Reading the interface between a nanobody and a PilZ domain-containing protein

The starting design is a 114-residue nanobody that sits across a strand surface of a PilZ domain-containing protein and the loops beside it. All structures here are modelled, and every effect on binding is a computed judgment, not a measurement.

Target sequence: MPPSHQPERRSQPRPAVQKNAFILVGDNTGIPCIVRNIHSGGAELNVAAETELPVRFLLHVPSDGLAYRIVVCWRKSERVGVEFKSSEPWQE

Starting nanobody: QVQLVESGGGLVQAEGSLRLSCLVSGDTSGAYSMGWYRQAPGKQREFVARIYMDTYIRYADSVRGRFTISKDNSKKTLYLQMGSLQPEDTAVYYCRLGVRRAYWGQGTQVTVSS

This is the structural model for those sequences.
């Protein structure tokens, strides 16, 4: 229960913002995904369950204006946990 | 081999509208992005609008609210609907497919008179 001394504070955190993103393969091919639960060191991605993924890939997140170099940490069907190794600005 | 052909450019009065088309030929299955760029006289080519995998659209600030990008996959055609045109929109408009190895069309001239 939230503290009684903060009646105007909401007891639930704001929902995580979901971001459209793309796993880049080759020069011009992408795999769509959704970025969830992003934090400074990594994120959870939603990707079609049948999609094969390499252990390392580039993830373009257009709303961030960045591409992240990714290492896959775990996968459970459509959910993929990743670690960000680096990021670079995305050139439009 | 991918080939892009723009059409629909022309002369239009300020506040007018114009629709550009880009016909795509060749194998584009899984293509990551398609978009429109423009180059005004004496300026560098600049980003106008881009669609990523049919799911995410971005616009340059200067055209947001006035231009709409769309595509018709059955016709293999990318569109740019341009409204509320102003003289500063005068440029050669180019269709682009891809990011790292980009394919470009020849361009189509859009001229907006006052």
């Amino acid at each position: 229960m939230p503290p009684s001394h903060q009646p105007e504070r909401r007891s639930q955190p704001r929902p995580a913002v979901q971001k459209n993103a793309f796993i880049l393969v080759g020069d011009n091919t992408g795999i769509p995904c959704i970025v969830r639960n992003i934090h400074s060191g990594g994120a959870e991605l939603n990707v079609a369950a049948e999609t094969e993924l390499p252990v390392r890939f580039l993830l373009h997140v257009p709303s961030d204006g960045l591409a992240y170099r990714i290492v896959v940490c775990w996968r459970k069907s459509e959910r993929v946990g990743v670690e960000f190794k680096s990021s670079e600005p995305w050139q439009e | 081999q991918v080939q892009l052909v723009e059409s629909g450019g022309g002369l239009v009065q300020a506040e007018g509208s114009l629709r550009l088309s880009c016909l795509v030929s060749g194998d584009t299955s899984g293509a990551y992005s398609m978009g429109w760029y423009r180059q005004a006289p004496g300026k560098q080519r600049e980003f106008v609008a881009r669609i990523y995998m049919d799911t995410y659209i971005r616009y340059a600030d200067s055209v947001r609210g006035r231009f709409t990008i769309s595509k018709d996959n059955s016709k293999k055609t990318l569109y740019l609907q341009m409204g509320s045109l102003q003289p500063e929109d005068t440029a050669v408009y180019y269709c682009r497919l891809g990011v790292r190895r980009a394919y470009w069309g020849q361009g189509t001239q859009v001229t907006v008179s006052s």

Numbering runs sequentially along each chain, not by an antibody scheme. The binder's CDR1 lies against target Phe22, Leu24 and His60, CDR2 covers target Asn20, Phe22 and Pro62, and CDR3 follows the target loop at Asp27 and Asn28. Target Glu92 reaches toward CDR2 and the framework. Each round makes binder substitutions in the parent sequence, meaning the best design so far, and is compared with it.

Round 1 changes Tyr52 to Glu and Thr55 to Ile. Tyr52 packs against target Phe22 and His60 and hydrogen-bonds to target Glu92, while Thr55 only grazes that Phe22. The pair is expected to lower affinity sharply. No reliable pose emerges. Placing a carboxylate near target Glu92 could be repulsive, though neither substitution is isolated.

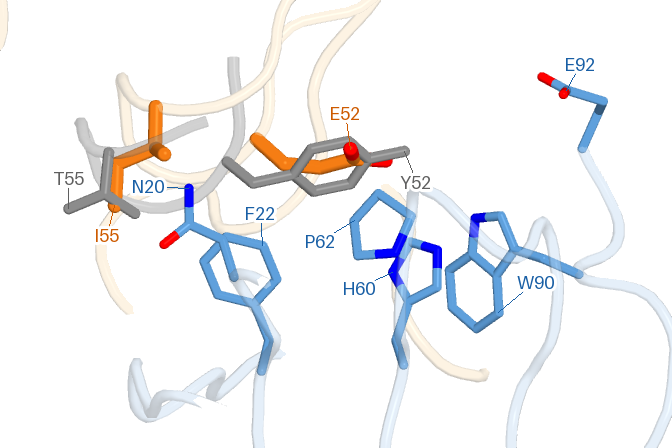
Tyr52 to Glu and Thr55 to Ile near target Phe22, His60 and Glu92, with old side chains gray, new ones orange and target residues blue. Only one of the repeated predictions is pictured each time, with dashes for its possible hydrogen bonds; the discussion ignores those that don't recur across predictions.

Round 2 changes the same Tyr52 to Asn, and Arg96, which brushes target Glu92, to Leu. Following these substitutions, predicted binding is greatly reduced. The placement is again uncertain. Both rounds remove the ring at 52, suggesting that its packing matters, although the lost charge at 96 may contribute.

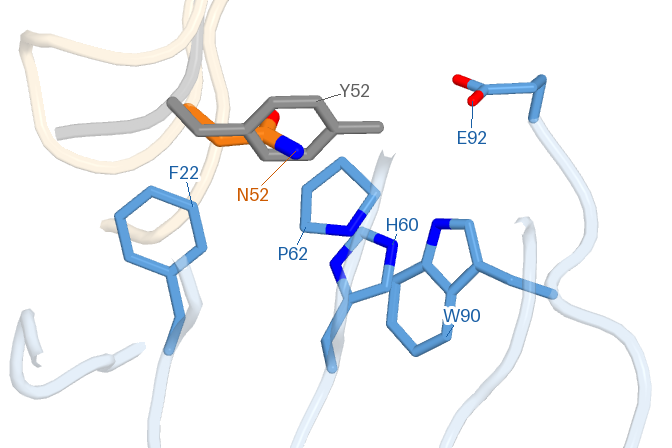
Tyr52 to Asn, overlaid on the earlier pose, near target Phe22, His60 and Glu92.

Round 3 changes Tyr32 to Val and Arg101 to Glu. Tyr32 nestles among target Phe22, Leu24, Thr29, His60 and Trp90 and hydrogen-bonds to that histidine; the backbones of both binder residues bond to target Asn28. The prediction is a large regression from the parent sequence. With no trustworthy pose, I can only infer that valine underfills the site, or that glutamate sits badly near target Asp27.

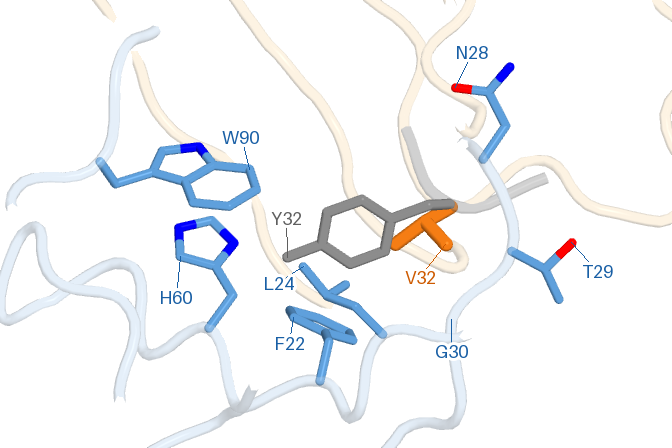
Tyr32 to Val, overlaid on the earlier pose, near target Phe22, Leu24 and His60.

Round 4 changes that Tyr32 to Thr, and Tyr103, at the fringe of target Asn28, to Met. What this does, basically, is cut predicted binding severely. The model finds no dependable pose. Threonine has a hydroxyl but probably lacks tyrosine's reach, though the second substitution clouds the blame.

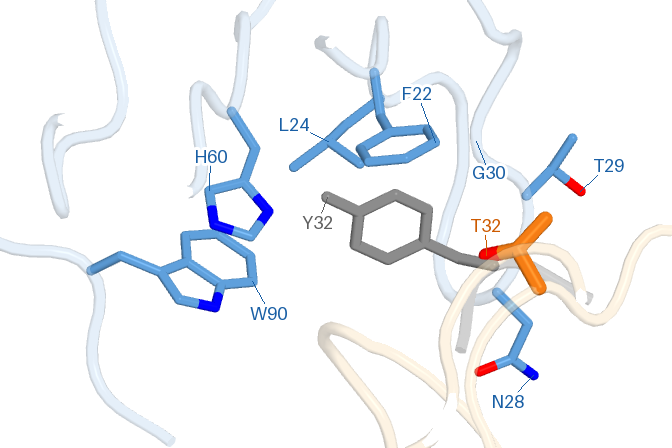
Tyr32 to Thr near target Phe22, Leu24 and His60.

Round 5 changes Gly98 to Gln and Arg100 to Gln. The glycine skims target Asn28, and the arginine rests against target Asp27. Together they are expected to lower affinity. The pose is unresolved, leaving either crowding at 98 or lost charge at 100 as a possible cause.

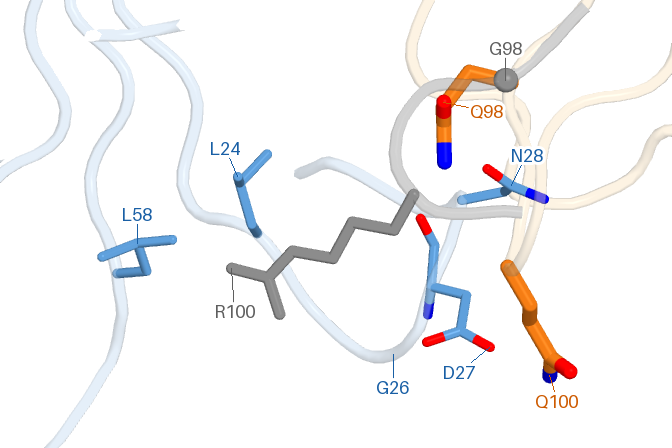
Gly98 to Gln and Arg100 to Gln, overlaid on the earlier pose, near target Asp27 and Asn28.

Round 6 pairs Arg100 to Gln with Tyr56 to Met, replacing a ring that covers target Asn20, Phe22 and Pro62. Afterward, predicted binding is essentially unaltered, so the parent sequence stays. Met56 retains target Pro62, while Gln100 still meets target Asp27 and bonds to the backbone of target Gly26. That tolerance points to Gly98 to Gln as the likelier problem in round 5.

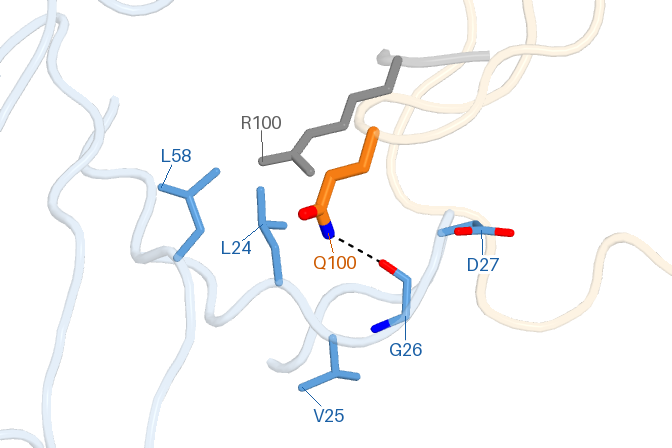
Arg100 to Gln near target Gly26 and Asp27.

Round 7 changes binder Gly30 to Ser and Arg96 to Lys. The glycine lightly touches the target loop around Thr29, and the arginine is marginal to target Glu92. The result is a large predicted improvement, and both substitutions carry forward. Ser30 remains peripheral, but Lys96 forms a salt bridge with target Glu92. Binder Ser33, Arg50 and Tyr52 gain contacts with that glutamate as Phe47 and Arg58 lose theirs. A better seat for the carboxylate is a plausible explanation, though the credit belongs to the pair.

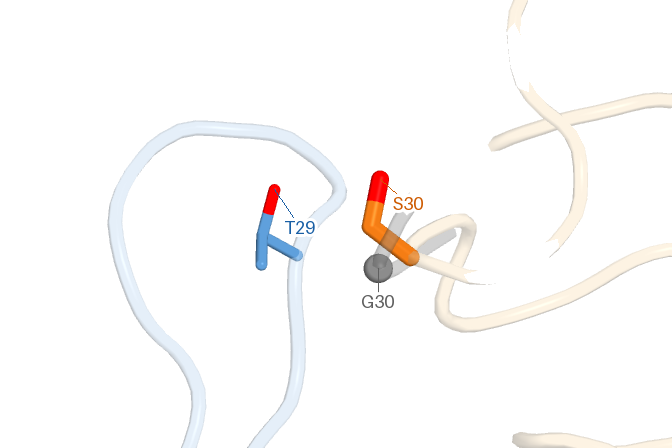
Binder Gly30 to Ser beside target Thr29.

Round 8 changes Met53, which lies against target Phe22 and Gly30, to Asn. This weakens predicted binding considerably. Asn53 keeps only the phenylalanine contact, and binder Ser33, Tyr52 and Val99 lose contacts with target Glu92, although Arg58 regains its salt bridge. The amide may suit this spot poorly and unsettle its neighbours.

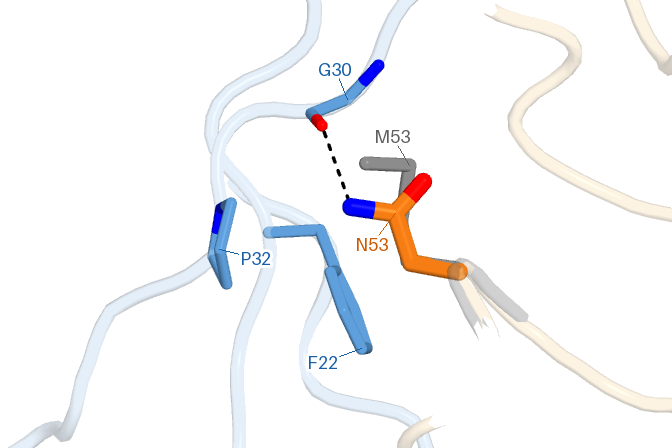
Met53 to Asn near target Phe22, Gly30 and Pro32.

Round 9 changes Ser33, hydrogen-bonded to target Glu92, to Ala. This is expected to lower affinity substantially. Alanine makes no lasting contact, and binder Tyr52 and Tyr56 lose some packing. The hydroxyl seems to help organize this version of the interface.

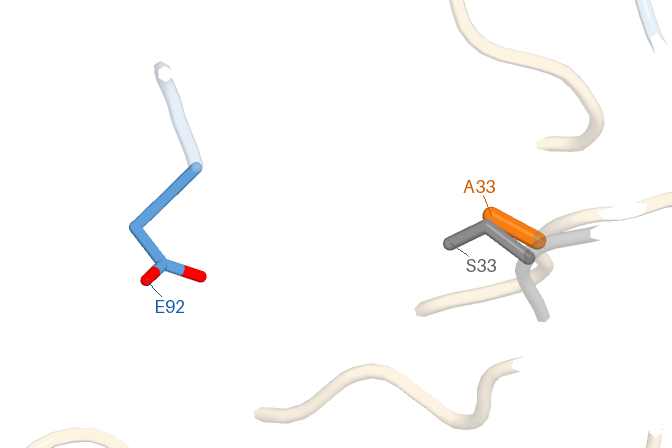
Ser33 to Ala near target Glu92.

Round 10 changes Met53 to Thr and Asp54 to Asn. The methionine contacts target Phe22 and Gly30, while the aspartate has no consistent partner. Following the pair, predicted binding is enhanced, giving a new parent sequence. Thr53 hardly reaches the target, but Asn54 hydrogen-bonds to target Asn20 and packs against target Phe22 and Pro32. A neutral amide may settle there more readily than a carboxylate, though the substitutions are not separated. Binder Arg58 now rests on target Pro62, and Ser33 loses its bond to target Glu92, so that bond is apparently not always needed.

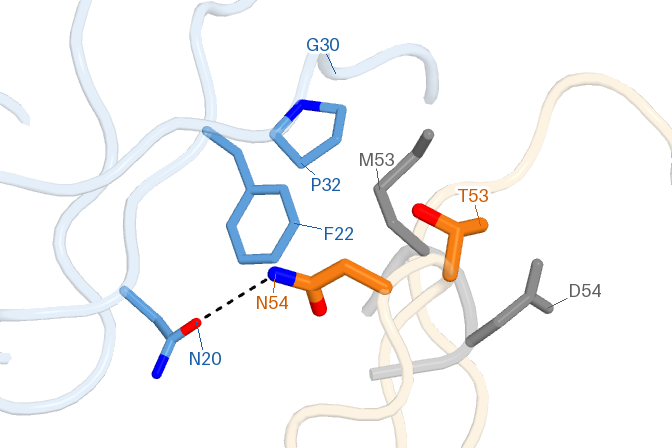
Met53 to Thr and Asp54 to Asn near target Asn20, Phe22 and Pro32.

Round 11 changes Arg58, on target Pro62, to Trp. The prediction falls far behind the parent sequence. Trp58 finds no stable contact, and despite some gains elsewhere, binder Tyr37 and Arg100 lose hydrogen bonds to target Glu92 and Asn28, respectively. The rigid ring may shift the binder where a flexible arginine fits.

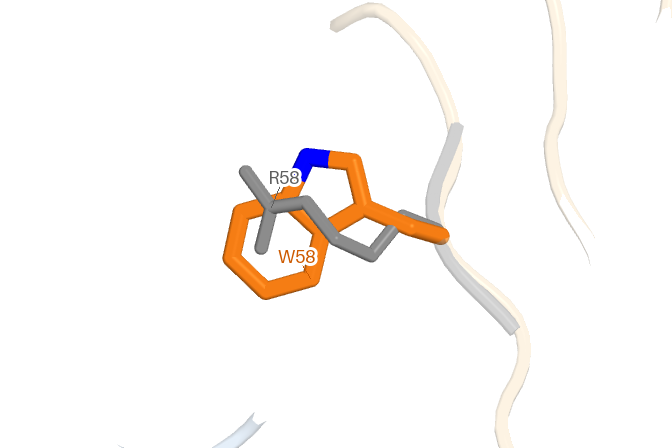
Arg58 to Trp, with the old binder overlaid on the new pose and no target residue close enough to draw.

Round 12 changes Thr55, now without a regular target contact, to Ser. It boosts predicted binding and joins the parent sequence. Ser55 has no steady partner either, so the contacts do not explain the gain.

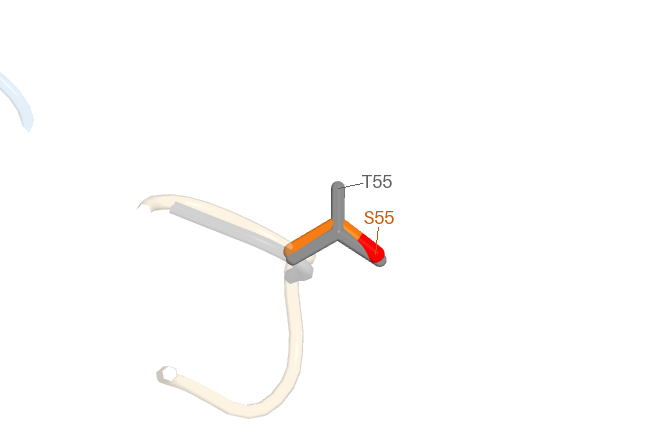
Thr55 to Ser, with no target residue close enough to draw.

Round 13 changes Ala31, which just reaches target Asn28, to Ile. This is expected to leave affinity intact and is not carried forward. Ile31 packs against that asparagine, but extra hydrocarbon on a polar loop probably offers little.

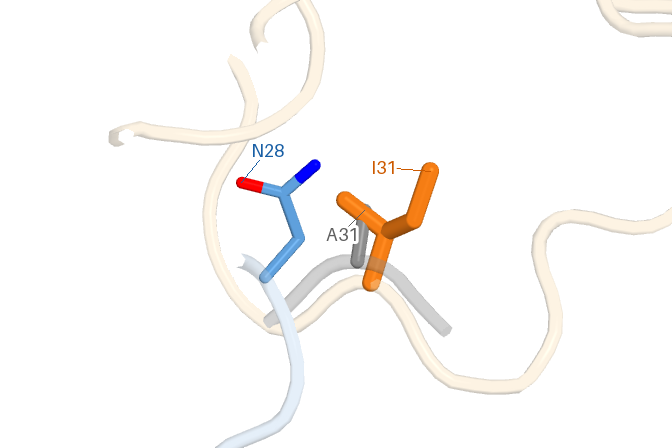
Ala31 to Ile beside target Asn28.

Round 14 changes Asn54 to Leu, replacing the amide that bonds to target Asn20 and lies against target Phe22 and Pro32. Predicted binding is reduced. Leu54 keeps only the proline contact, while binder Tyr56 picks up the phenylalanine. Leucine is similar in size but has no hydrogen-bonding side chain, which suggests that the amide matters.

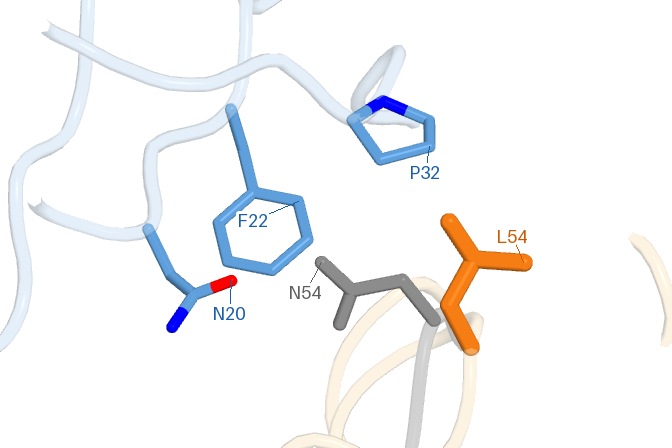
Asn54 to Leu near target Asn20, Phe22 and Pro32.

Round 15 changes Tyr56, now against target Asn20 and Pro62, to Gln. The model predicts a large step back. Gln56 retains the proline, but binder Asn54 and Tyr52 lose their hydrogen bonds to target Asn20 and Glu92, respectively. Since methionine is tolerated in round 6, albeit in another background, nonpolar bulk may matter more here than aromaticity.

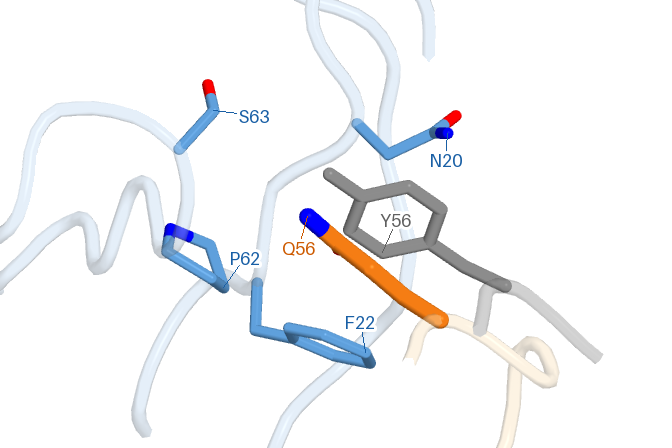
Tyr56 to Gln near target Asn20, Phe22 and Pro62.

Round 16 changes Ala102, on the edge of target Asn28, to Pro. That leaves predicted binding about as it was, and the alanine stays. Pro102 is equally peripheral, and a new backbone bond between binder Arg100 and target Asp27 brings no evident benefit.

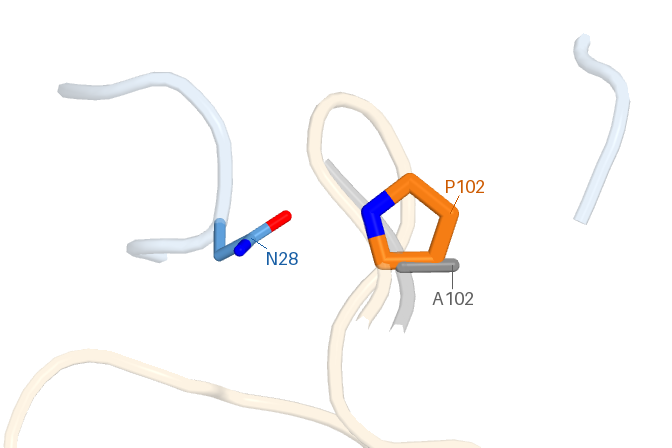
Ala102 to Pro beside target Asn28.

Round 17 changes Ile57, which has no persistent target contact, to Leu. Affinity is expected to hold level, so the parent sequence stands. Leu57 also stays off the target, which probably makes this conservative swap unimportant.

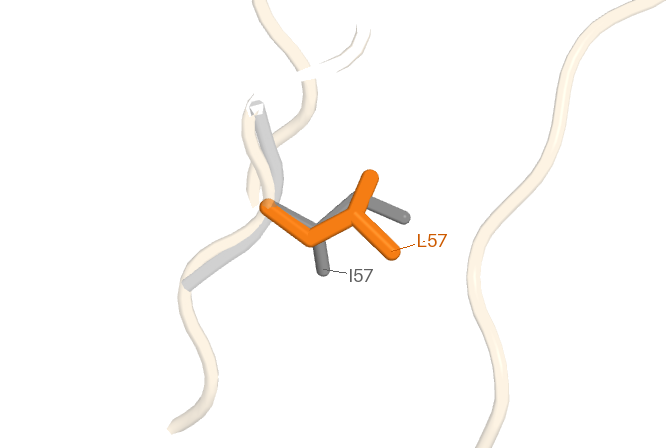
Ile57 to Leu, with no target residue close enough to draw.

Round 18 changes Tyr32 to Phe, removing the hydroxyl from the ring that packs among target Phe22, Leu24 and the Asn28 loop and bonds to target His60. Predicted binding is greatly reduced. Phe32 preserves most packing but loses the histidine. Binder Tyr52 switches its hydrogen bond from target Glu92 to His60, and binder Tyr37 loses its bond to that glutamate's backbone. The hydroxyl at 32 therefore seems to keep the wider network in place.

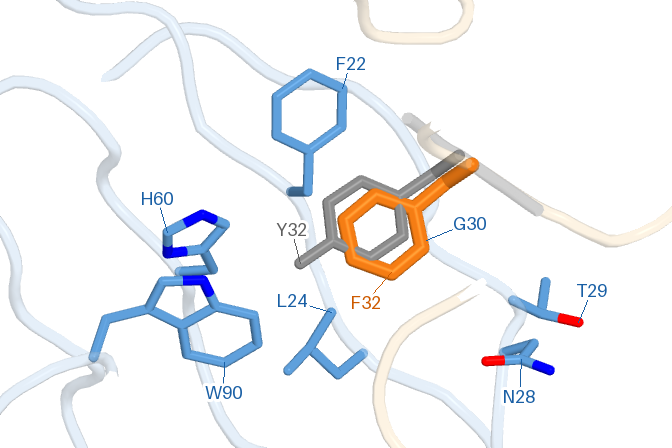
Tyr32 to Phe near target Phe22, Leu24 and His60.

The best design overall comes from round 12 and carries Gly30 to Ser, Met53 to Thr, Asp54 to Asn, Thr55 to Ser and Arg96 to Lys. It is predicted to bind far better than the start, with a confidently modelled interface.

Final nanobody: QVQLVESGGGLVQAEGSLRLSCLVSGDTSSAYSMGWYRQAPGKQREFVARIYTNSYIRYADSVRGRFTISKDNSKKTLYLQMGSLQPEDTAVYYCKLGVRRAYWGQGTQVTVSS

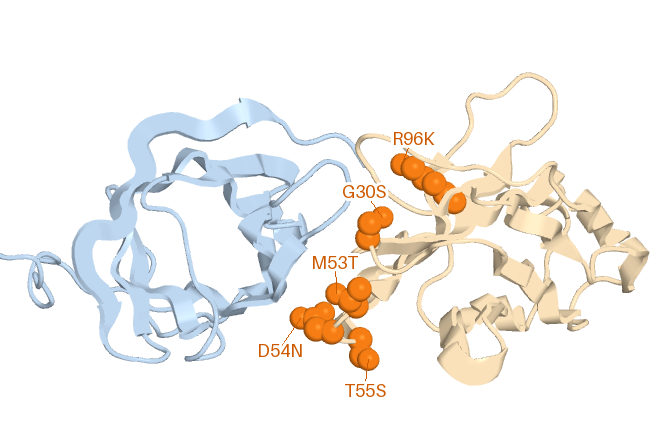
The final complex, with the target pale blue, the binder pale orange and side chains that differ from the start as orange spheres.

For this target, the predictions favor tyrosine at binder position 32, with a ring for target Phe22 and Leu24 and a hydroxyl for target His60. They favor Tyr52 bridging target Phe22 and Glu92, an amide at 54 for target Asn20, and nonpolar bulk at 56 with arginine at 58 over target Pro62. Target Glu92 is best met by basic and hydrogen-bonding groups, here binder Arg50, Lys96 and Tyr37, while the backbone of binder residues 99 to 101 holds target Asn28. Serine is favored at 33 and 55, and probably glycine at 98. The predictions argue against shrinking Tyr32 or Tyr52, and against asparagine at 53, leucine at 54, glutamine at 56 and tryptophan at 58.